Reshaping a minibinder for ScpB

The surface this binder covered had two main parts: exposed backbone along a short strand and its neighboring loops, and a largely nonpolar helix face beside it. Both belong to ScpB from Phascolarctobacterium succinatutens, a subunit of the SMC-Scp complex that helps organize bacterial chromosomes.

The target sequence was: MYLDKMTGALEAVLFAAGEPVSVAELADLLQLEKPQVWELVSELKKSYEAESRGLMLRETAGCFQLVTKPVYYNVLLGLGRKKEVKLTNASLETLAIVAFKQPVTRAEMEAIRGVKVDGVLNTLLDLGLVVEAGRKKALG

The starting design, a minibinder of 68 residues, was: DDDELNDNFVFTLKPTKGESMIELLIGYLEFIRKIEEAEEEEDEEALEELMEQKEDLGKQIRELLNSQ

Structure prediction before any mutation:
Amino acid sequence: MYLDKMTGALEAVLFAAGEPVSVAELADLLQLEKPQVWELVSELKKSYEAESRGLMLRETAGCFQLVTKPVYYNVLLGLGRKKEVKLTNASLETLAIVAFKQPVTRAEMEAIRGVKVDGVLNTLLDLGLVVEAGRKKALG
Amino acid sequence: DDDELNDNFVFTLKPTKGESMIELLIGYLEFIRKIEEAEEEEDEEALEELMEQKEDLGKQIRELLNSQ
């Protein structure tokens, strides 16, 4: 089978699976060796680099999945339900602390608030209002 | 898992949040601090005004968040 046709088969499998697929499973499904699957993956990733394409290939632990590009997040919100943001005063206060002190650790938020923030912080993360931005080296 | 909020991680607002949202949130935090000062000084008139202003700003922030 010619490489361009096999790239289409890879794309079709990843679309239909709707979840991450391992290189081993792809090799079995496409009747190819793993190095050939990696070559097809490379070609498919390259084809999605064009700004005119809305999808990208995400790799996690040797598995691959077709996902939408992050740049289209706001467009895609119109397709699904709006996230209704219901914040308690505690959550809003914590969000304000992040806005002022960012980048900030949990311990720093707790010092300012005087109480544990685990519950409210999880809520803010789930709502997409706050993101984990890395690690602080000297947290001791 | 309970450990997903590791003490080593740092947090920021989602990068796509606008500057006006940041300004409103900082203002909200300043009202909280002013309320704490008014409580310590037992200034009941200032406390009542500051609490009302904080609640108004909080409502504005919640409305903006829901309009996204």
């Amino acid at each position: 089978m010619y490489l361009d046709k096999m790239t289409g088969a890879l794309e079709a499998v990843l679309f239909a699976a709707g979840e991450p697929v391992s290189v081993a499973e792809l090799a079995d499904l496409l009747q190819l060796e793993k190095p050939q699957v990696w070559e097809l993956v490379s070609e498919l990733k390259k084809s999605y680099e064009a700004e005119s394409r809305g999808l990208m290939l995400r790799e996690t632990a040797g598995c691959f999945q077709l996902v939408t590009k992050p740049v289209y997040y706001n467009v895609l919100l119109g397709l699904g339900r709006k996230k209704e943001v219901k914040l308690t005063n505690a959550s809003l206060e914590t969000l304000a602390i992040v806005a002022f002190k960012q980048p900030v650790t949990r311990a720093e938020m707790e010092a300012i608030r005087g109480v544990k923030v685990d519950g409210v912080l999880n809520t803010l993360l789930d709502l997409g209002l706050v993101v984990e931005a890395g690690r602080k080296k000297a947290l001791g | 898992d309970d450990d997903e909020l590791n003490d080593n991680f740092v947090f920021t607002l989602k990068p796509t949040k606008g500057e006006s949202m940041i300004e409103l949130l900082i203002g909200y935090l300043e009202f909280i601090r002013k309320i704490e000062e008014a409580e310590e000084e037992e200034d009941e008139e200032a406390l009542e005004e500051l609490m009302e202003q904080k609640e108004d700003l909080g409502k504005q922030i919640r409305e903006l968040l829901n309009s996204q």

All structures and binding effects described here were computed, and none was measured.

In the starting model, binder residues 9 to 13 formed a strand that hydrogen bonded to the target's backbone. The binder's first helix lay across the target helix from L92 to F100, and its second helix reached the region from target V85 to N89. Each variant was built on the best design so far, called the parent, and compared with it.

The first variant replaced D with E at position 7 and Y with N at position 28, and predicted affinity fell far below the parent's. Binder D7, in a loop, had formed a salt bridge with target R106, while Y28 on the first helix had rested against target L92. The variant could not be placed reliably on the target. Glutamate keeps the negative charge, whereas asparagine gives up a large aromatic surface, so position 28 was the likelier culprit, although this pair could not establish that.

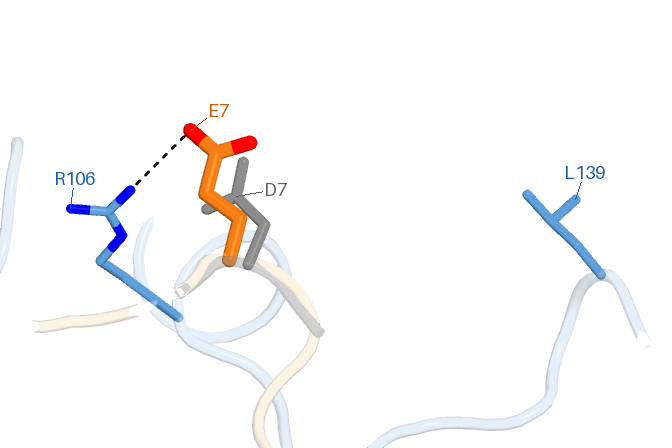
D to E at position 7 near target R106 and L139, with the old side chain in gray, the new one in orange and target residues in blue. The close-ups each come from a single predicted structure, whose polar contacts are dashed; the description keeps to bonds found in a majority of the models.

With N to L at position 8, predicted binding moved neither up nor down. This loop residue hydrogen bonded to target K136 through its backbone, which leucine could do as well. Leucine also touched target A138, but that brought no clear benefit, and the parent stayed.

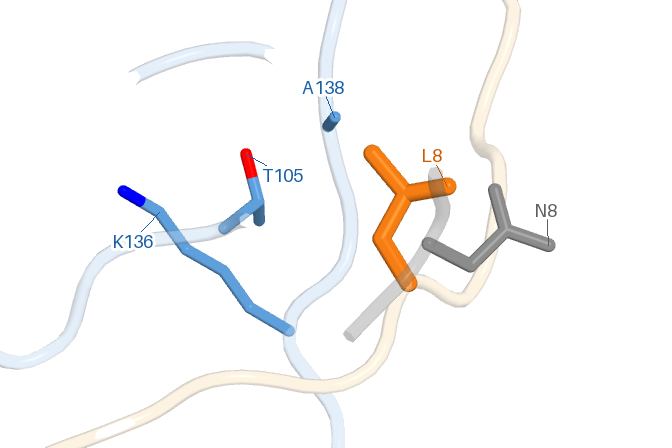
N to L at position 8 near target T105, K136 and A138, with the old binder laid onto the new pose.

Changing V to R at position 10 and F to N at position 11 greatly weakened the predicted association. Both sat in the middle of the binder's strand. V10 had nestled among target P103, V104, A133, G134 and K136, and F11 had reached a mostly hydrophobic patch formed by target M109, L121, L125, V130 and E132. No convincing bound arrangement remained. Charged or polar side chains probably suit these sheltered sites poorly, though the two effects could not be separated.

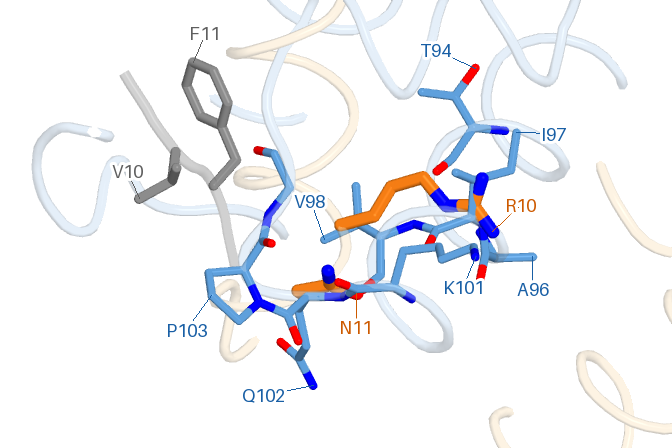
V to R at position 10 and F to N at position 11, laid onto the parent's pose, near target V98, Q102, P103 and V104.

Y to I at position 28, made alone, strongly disfavored binding in the prediction. Where the tyrosine had leaned on target L92, the isoleucine variant had no dependable pose at all. Losing this tyrosine could therefore be enough to disrupt the modelled complex, which supported the suspicion about the first variant. Isoleucine is hydrophobic too, so the site seemed to need something more, perhaps the reach and flat face of the ring.

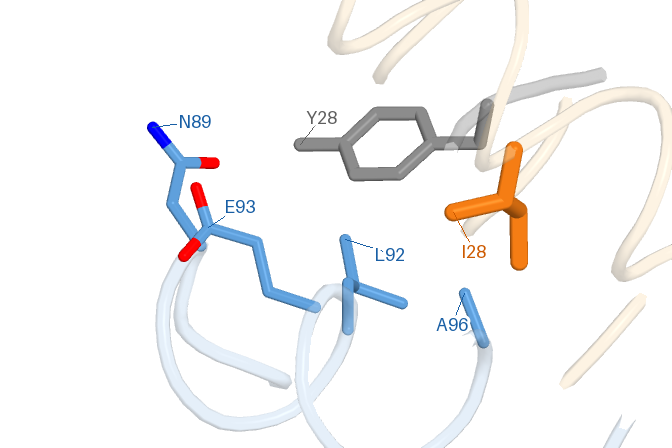
Y to I at position 28, with target N89, L92, E93 and A96.

The variant with L to F at position 25 had lower predicted affinity than the parent. On the first helix, both side chains lay against target L95, A96 and A99, and binder Y28 even gained a contact with target E93. The contacts did not explain the decline. One possibility is that a rigid ring fitted less comfortably between the two helices than leucine did.

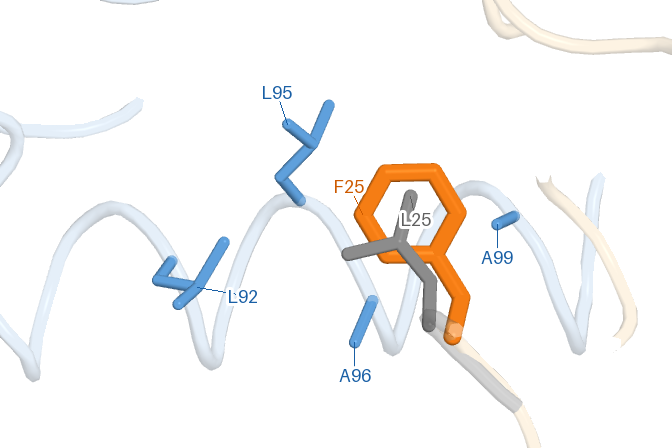
L to F at position 25, with target L92, L95, A96 and A99.

For E to W at position 4 together with F to M at position 9, predicted binding went up. Neither residue at loop position 4 made a steady target contact at this stage. On the strand, M9 kept the phenylalanine's contacts with target E132 and R135 and added G134. A flexible methionine may follow that surface more closely, but neither replacement was tested alone. Both were carried into the new parent.

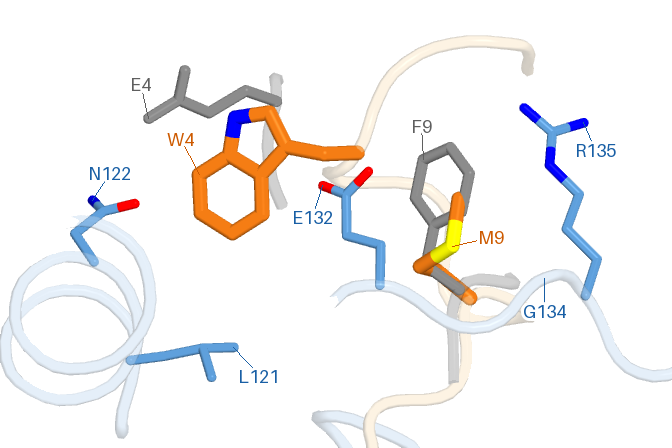
F to M at position 9 and E to W at position 4, with target E132, G134 and R135.

Relative to that parent, F to Y at position 11 with L to H at position 13 sharply weakened the modelled association. Binder F11 had occupied the hydrophobic patch around target M109, and L13, at the end of the strand, had sat against target L95, V98, A99 and Q102. The variant found no reliable placement. Each replacement introduced a polar group, and burying one without a hydrogen bond partner is costly, so either could have been responsible.

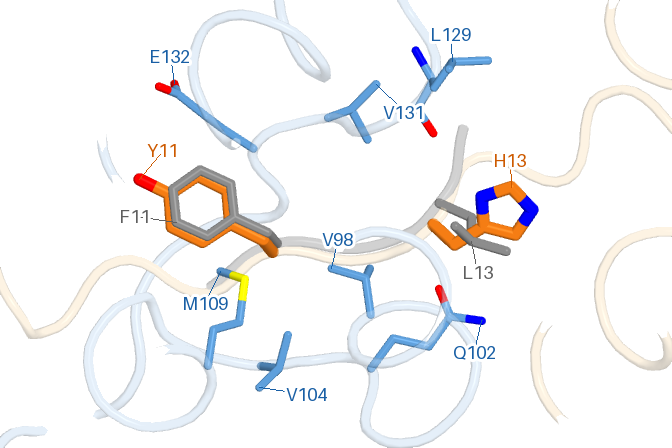
F to Y at position 11 and L to H at position 13, laid onto the parent's pose, near target V98, Q102, M109 and E132.

On the second helix, E to I at position 55 and I to V at position 61 were predicted to disfavor binding heavily. Binder E55 had only grazed target N89, and I61 had only grazed target L92, yet the variant lacked a credible pose. Such light contacts did not account for so large a loss. The replacements may have disturbed the binder itself, since valine leaves less bulk for packing and isoleucine is a very different neighbor from glutamate.

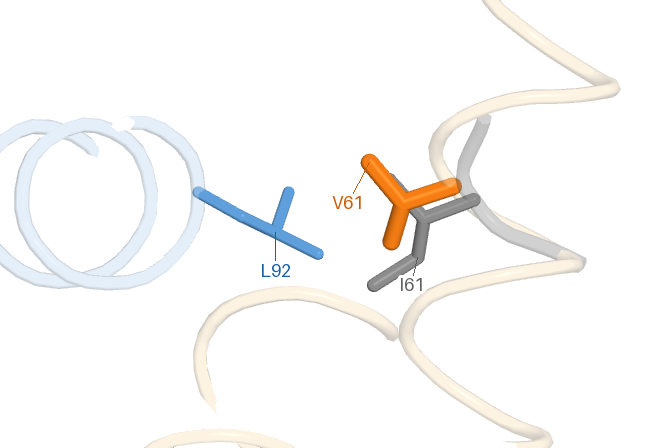
I to V at position 61, laid onto the parent's pose, beside target L92.

A variant with N to K at position 8 roughly matched the parent's predicted affinity and was not kept. The backbone hydrogen bond to target K136 survived, while binder M9 lost its contact with target R135. Asparagine, leucine and lysine had now behaved alike here, suggesting that this position contributed mainly through its backbone.

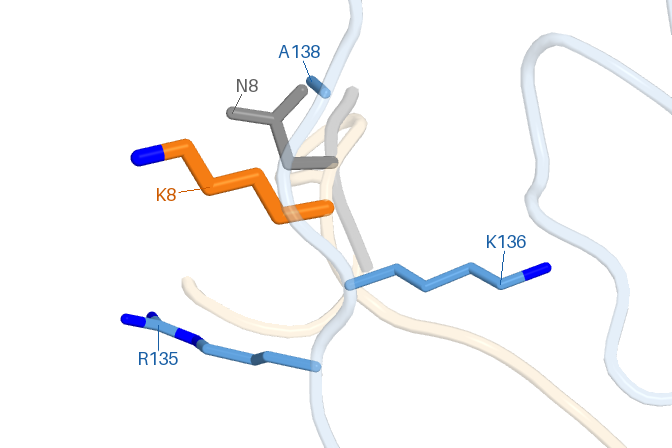
N to K at position 8, with target R135, K136 and A138.

D to P at position 2 and E to R at position 36 moved predicted binding upward. Loop position 2 had no steady contact before or after. Position 36, on the first helix, went from having no steady partner to forming a salt bridge with target E93. Swapping a negative charge for a positive one near a glutamate is a plausible source of the gain, although the proline may also have contributed. Both replacements joined the parent.

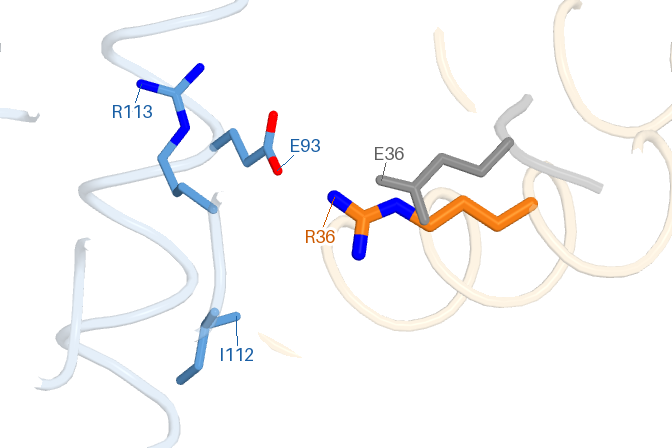
E to R at position 36, with target E93, I112 and R113.

T to K at position 12 left the predicted association essentially unaltered. Like threonine, lysine at this strand position touched target Q102, P103 and A133 and kept the backbone hydrogen bond with V131. Its hydrocarbon stem could probably supply similar packing while leaving the charged tip in water. The parent retained threonine.

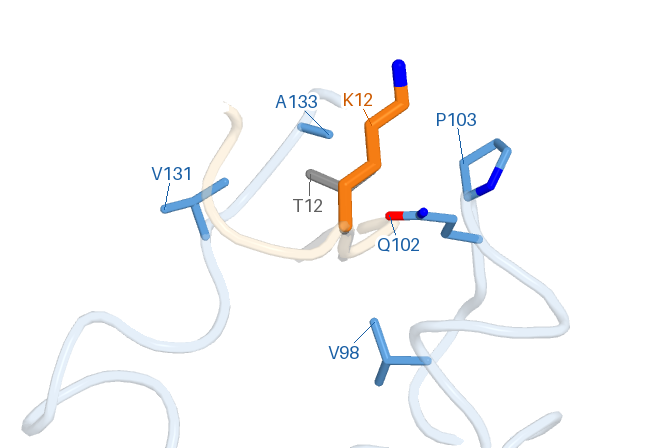
T to K at position 12, with target Q102, P103, V131 and A133.

K to H at position 54, on the second helix, disfavored binding in the model. The lysine had brushed target N89, whereas histidine made no steady contact. Elsewhere, the salt bridge between binder R36 and target E93 disappeared. That indirect loss may have mattered most, and trading lysine for a mostly neutral side chain may also have reduced the attraction to this acidic part of the target.

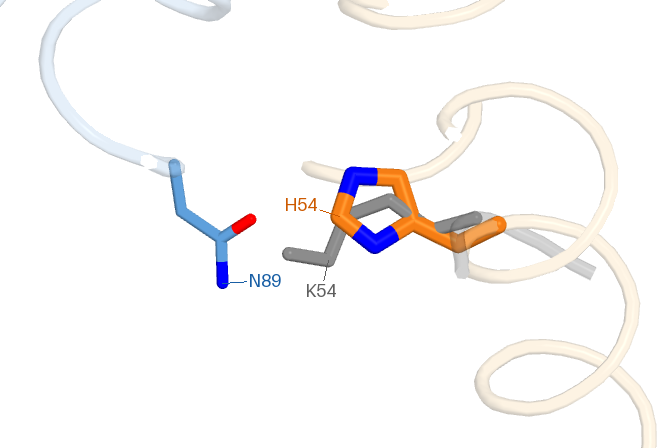
K to H at position 54, beside target N89.

The variant with L to F at position 29 showed higher predicted affinity and became the parent. This first-helix residue kept the same target partners, A96, I97 and F100, and the larger ring probably filled the space among them better. Nearby, binder Y28 gained a contact with target A96 and binder R36 gained a hydrogen bond to the backbone of target I112, while binder L65 lost touch with target L129. The same replacement had hurt one helical turn away at position 25, so room for a ring appeared to be very local.

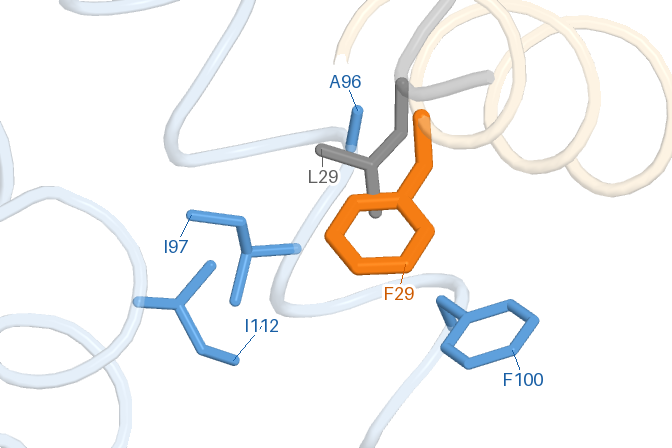
L to F at position 29, with target A96, I97, F100 and I112.

With L to Q at position 13 and I to F at position 61, predicted binding dropped steeply. In the parent, L13 lay in the mostly nonpolar site around target V98, and I61 by now sat against target L92. No trustworthy pose emerged for the variant. Glutamine may have been too polar for the first site, or phenylalanine too bulky for the second, or both.

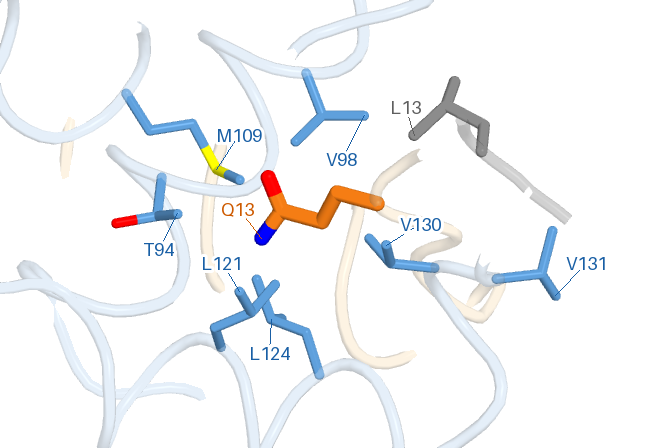
L to Q at position 13, laid onto the parent's pose, near target V98, M109, L121 and V130.

I to L at position 26 combined with Y to M at position 28 weakened the predicted association. Leucine preserved the contact of position 26 with target F100. Methionine, however, reached only target A96, where tyrosine had spanned L92, E93 and A96. New contacts from binder K54 to target E93 and from binder R62 to target L92 evidently did not compensate. The lost coverage fitted the earlier results at position 28, though a cost from position 26 could not be excluded.

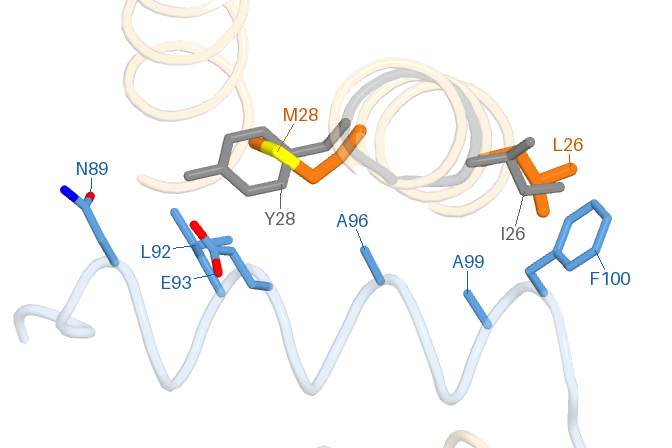
Y to M at position 28 and I to L at position 26, with target L92, E93, A96 and F100.

T to K at position 12, tried again on the newer parent, had a neutral influence on predicted binding. Its contacts with target Q102, P103, A133 and V131 were unchanged, and binder N8 picked up a contact with target A138. Lysine was once more tolerated without being adopted.

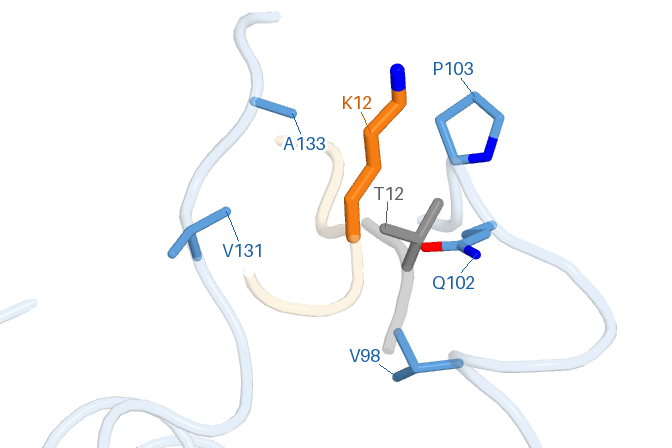
T to K at position 12, with target V98, Q102, P103, V131 and A133.

In the variant with V to G at position 10, predicted affinity decreased. With no side chain, glycine lost all of valine's packing against target P103, V104, A133, G134 and K136. It kept the backbone hydrogen bond with A133 but lost the one with G134. Valine favors strand geometry and glycine is very flexible, so the valine probably both filled the site and held the backbone in line.

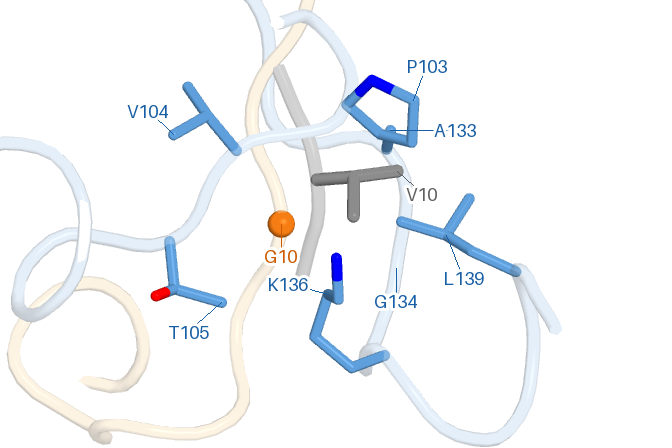
V to G at position 10, with target P103, V104, A133, G134 and K136.

T to F at position 12 sent predicted binding downward. Phenylalanine still touched target P103 and A133 and kept the backbone bond to V131, but it lost Q102, and binder M9 lost target G134. Since the long, flexible lysine had been accepted here, the difficulty was more likely the width and stiffness of the ring than its length.

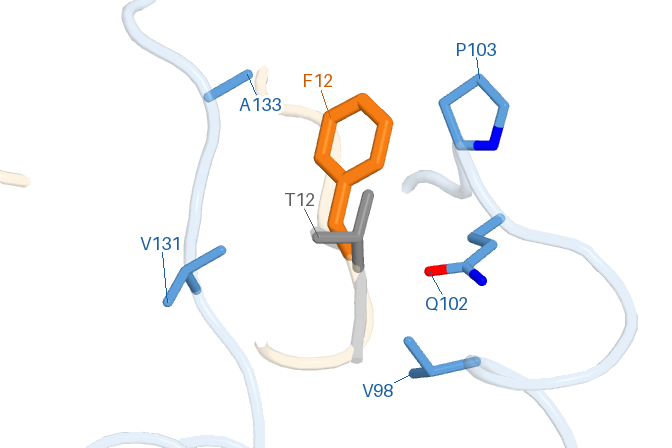
T to F at position 12, with target Q102, P103, V131 and A133.

Relative to the parent, L to M at position 13 with R to W at position 62 greatly weakened the computed association. Methionine retained leucine's contacts with target L95, V98, A99 and Q102. On the second helix, arginine had hydrogen bonded to target N89 and the backbone of L87, and tryptophan exchanged those bonds for packing against target V85 and K86. The contacts pointed to the lost hydrogen bonds as the likelier cause, although no variant isolated that replacement.

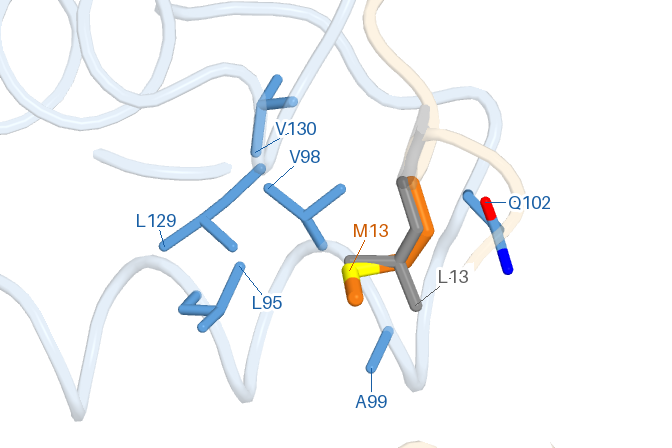
L to M at position 13, with target L95, V98, A99 and Q102.

The best design overall was the parent established by L to F at position 29. It also carried D to P at position 2, E to W at position 4, F to M at position 9 and E to R at position 36. Its predicted binding was far better than that of the starting design, and its interface was modelled with confidence. In that final model, binder W4 touched target A61, and binder R36 hydrogen bonded to the backbone of target I112, with the earlier salt bridge no longer among its steady contacts.

Its sequence was: DPDWLNDNMVFTLKPTKGESMIELLIGYFEFIRKIREAEEEEDEEALEELMEQKEDLGKQIRELLNSQ

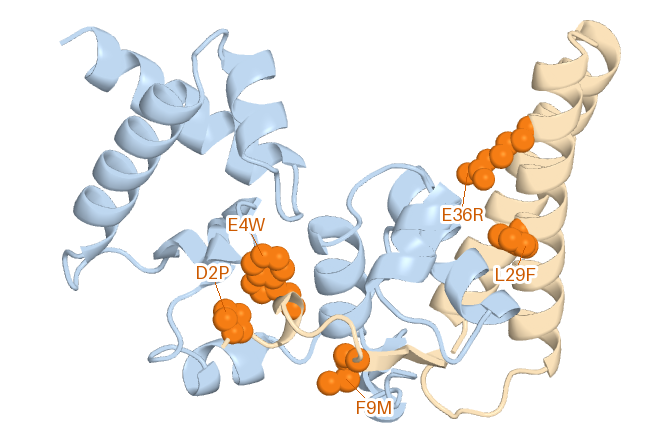
The whole final complex, with the target in pale blue, the binder in pale orange and the side chains that differ from the start as orange spheres.

For this target, the predictions favored a binder strand that paired with the target's backbone and anchored itself with nonpolar side chains: valine at position 10, phenylalanine at 11 and leucine at 13. Glycine at 10 was harmful, and every variant that made these anchors more polar lost its pose, though each carried two replacements. Position 8 was permissive, position 12 accepted threonine or lysine but suffered with phenylalanine, and methionine at 9 belonged to a favorable pair.

On the binder's first helix, the predictions favored leucine at 25, tyrosine at 28 and phenylalanine at 29, covering the target helix from L92 to F100. Arginine at 36, near target E93 and I112, was part of another favorable pair. Phenylalanine at 25 and loss of the ring at 28 were changes to avoid. On the second helix, the predictions favored keeping lysine at 54, isoleucine at 61 and the hydrogen bonding arginine at 62, the last two on evidence from paired replacements only. Every variant that altered that helix fared worse, even where the original residues hardly reached the target.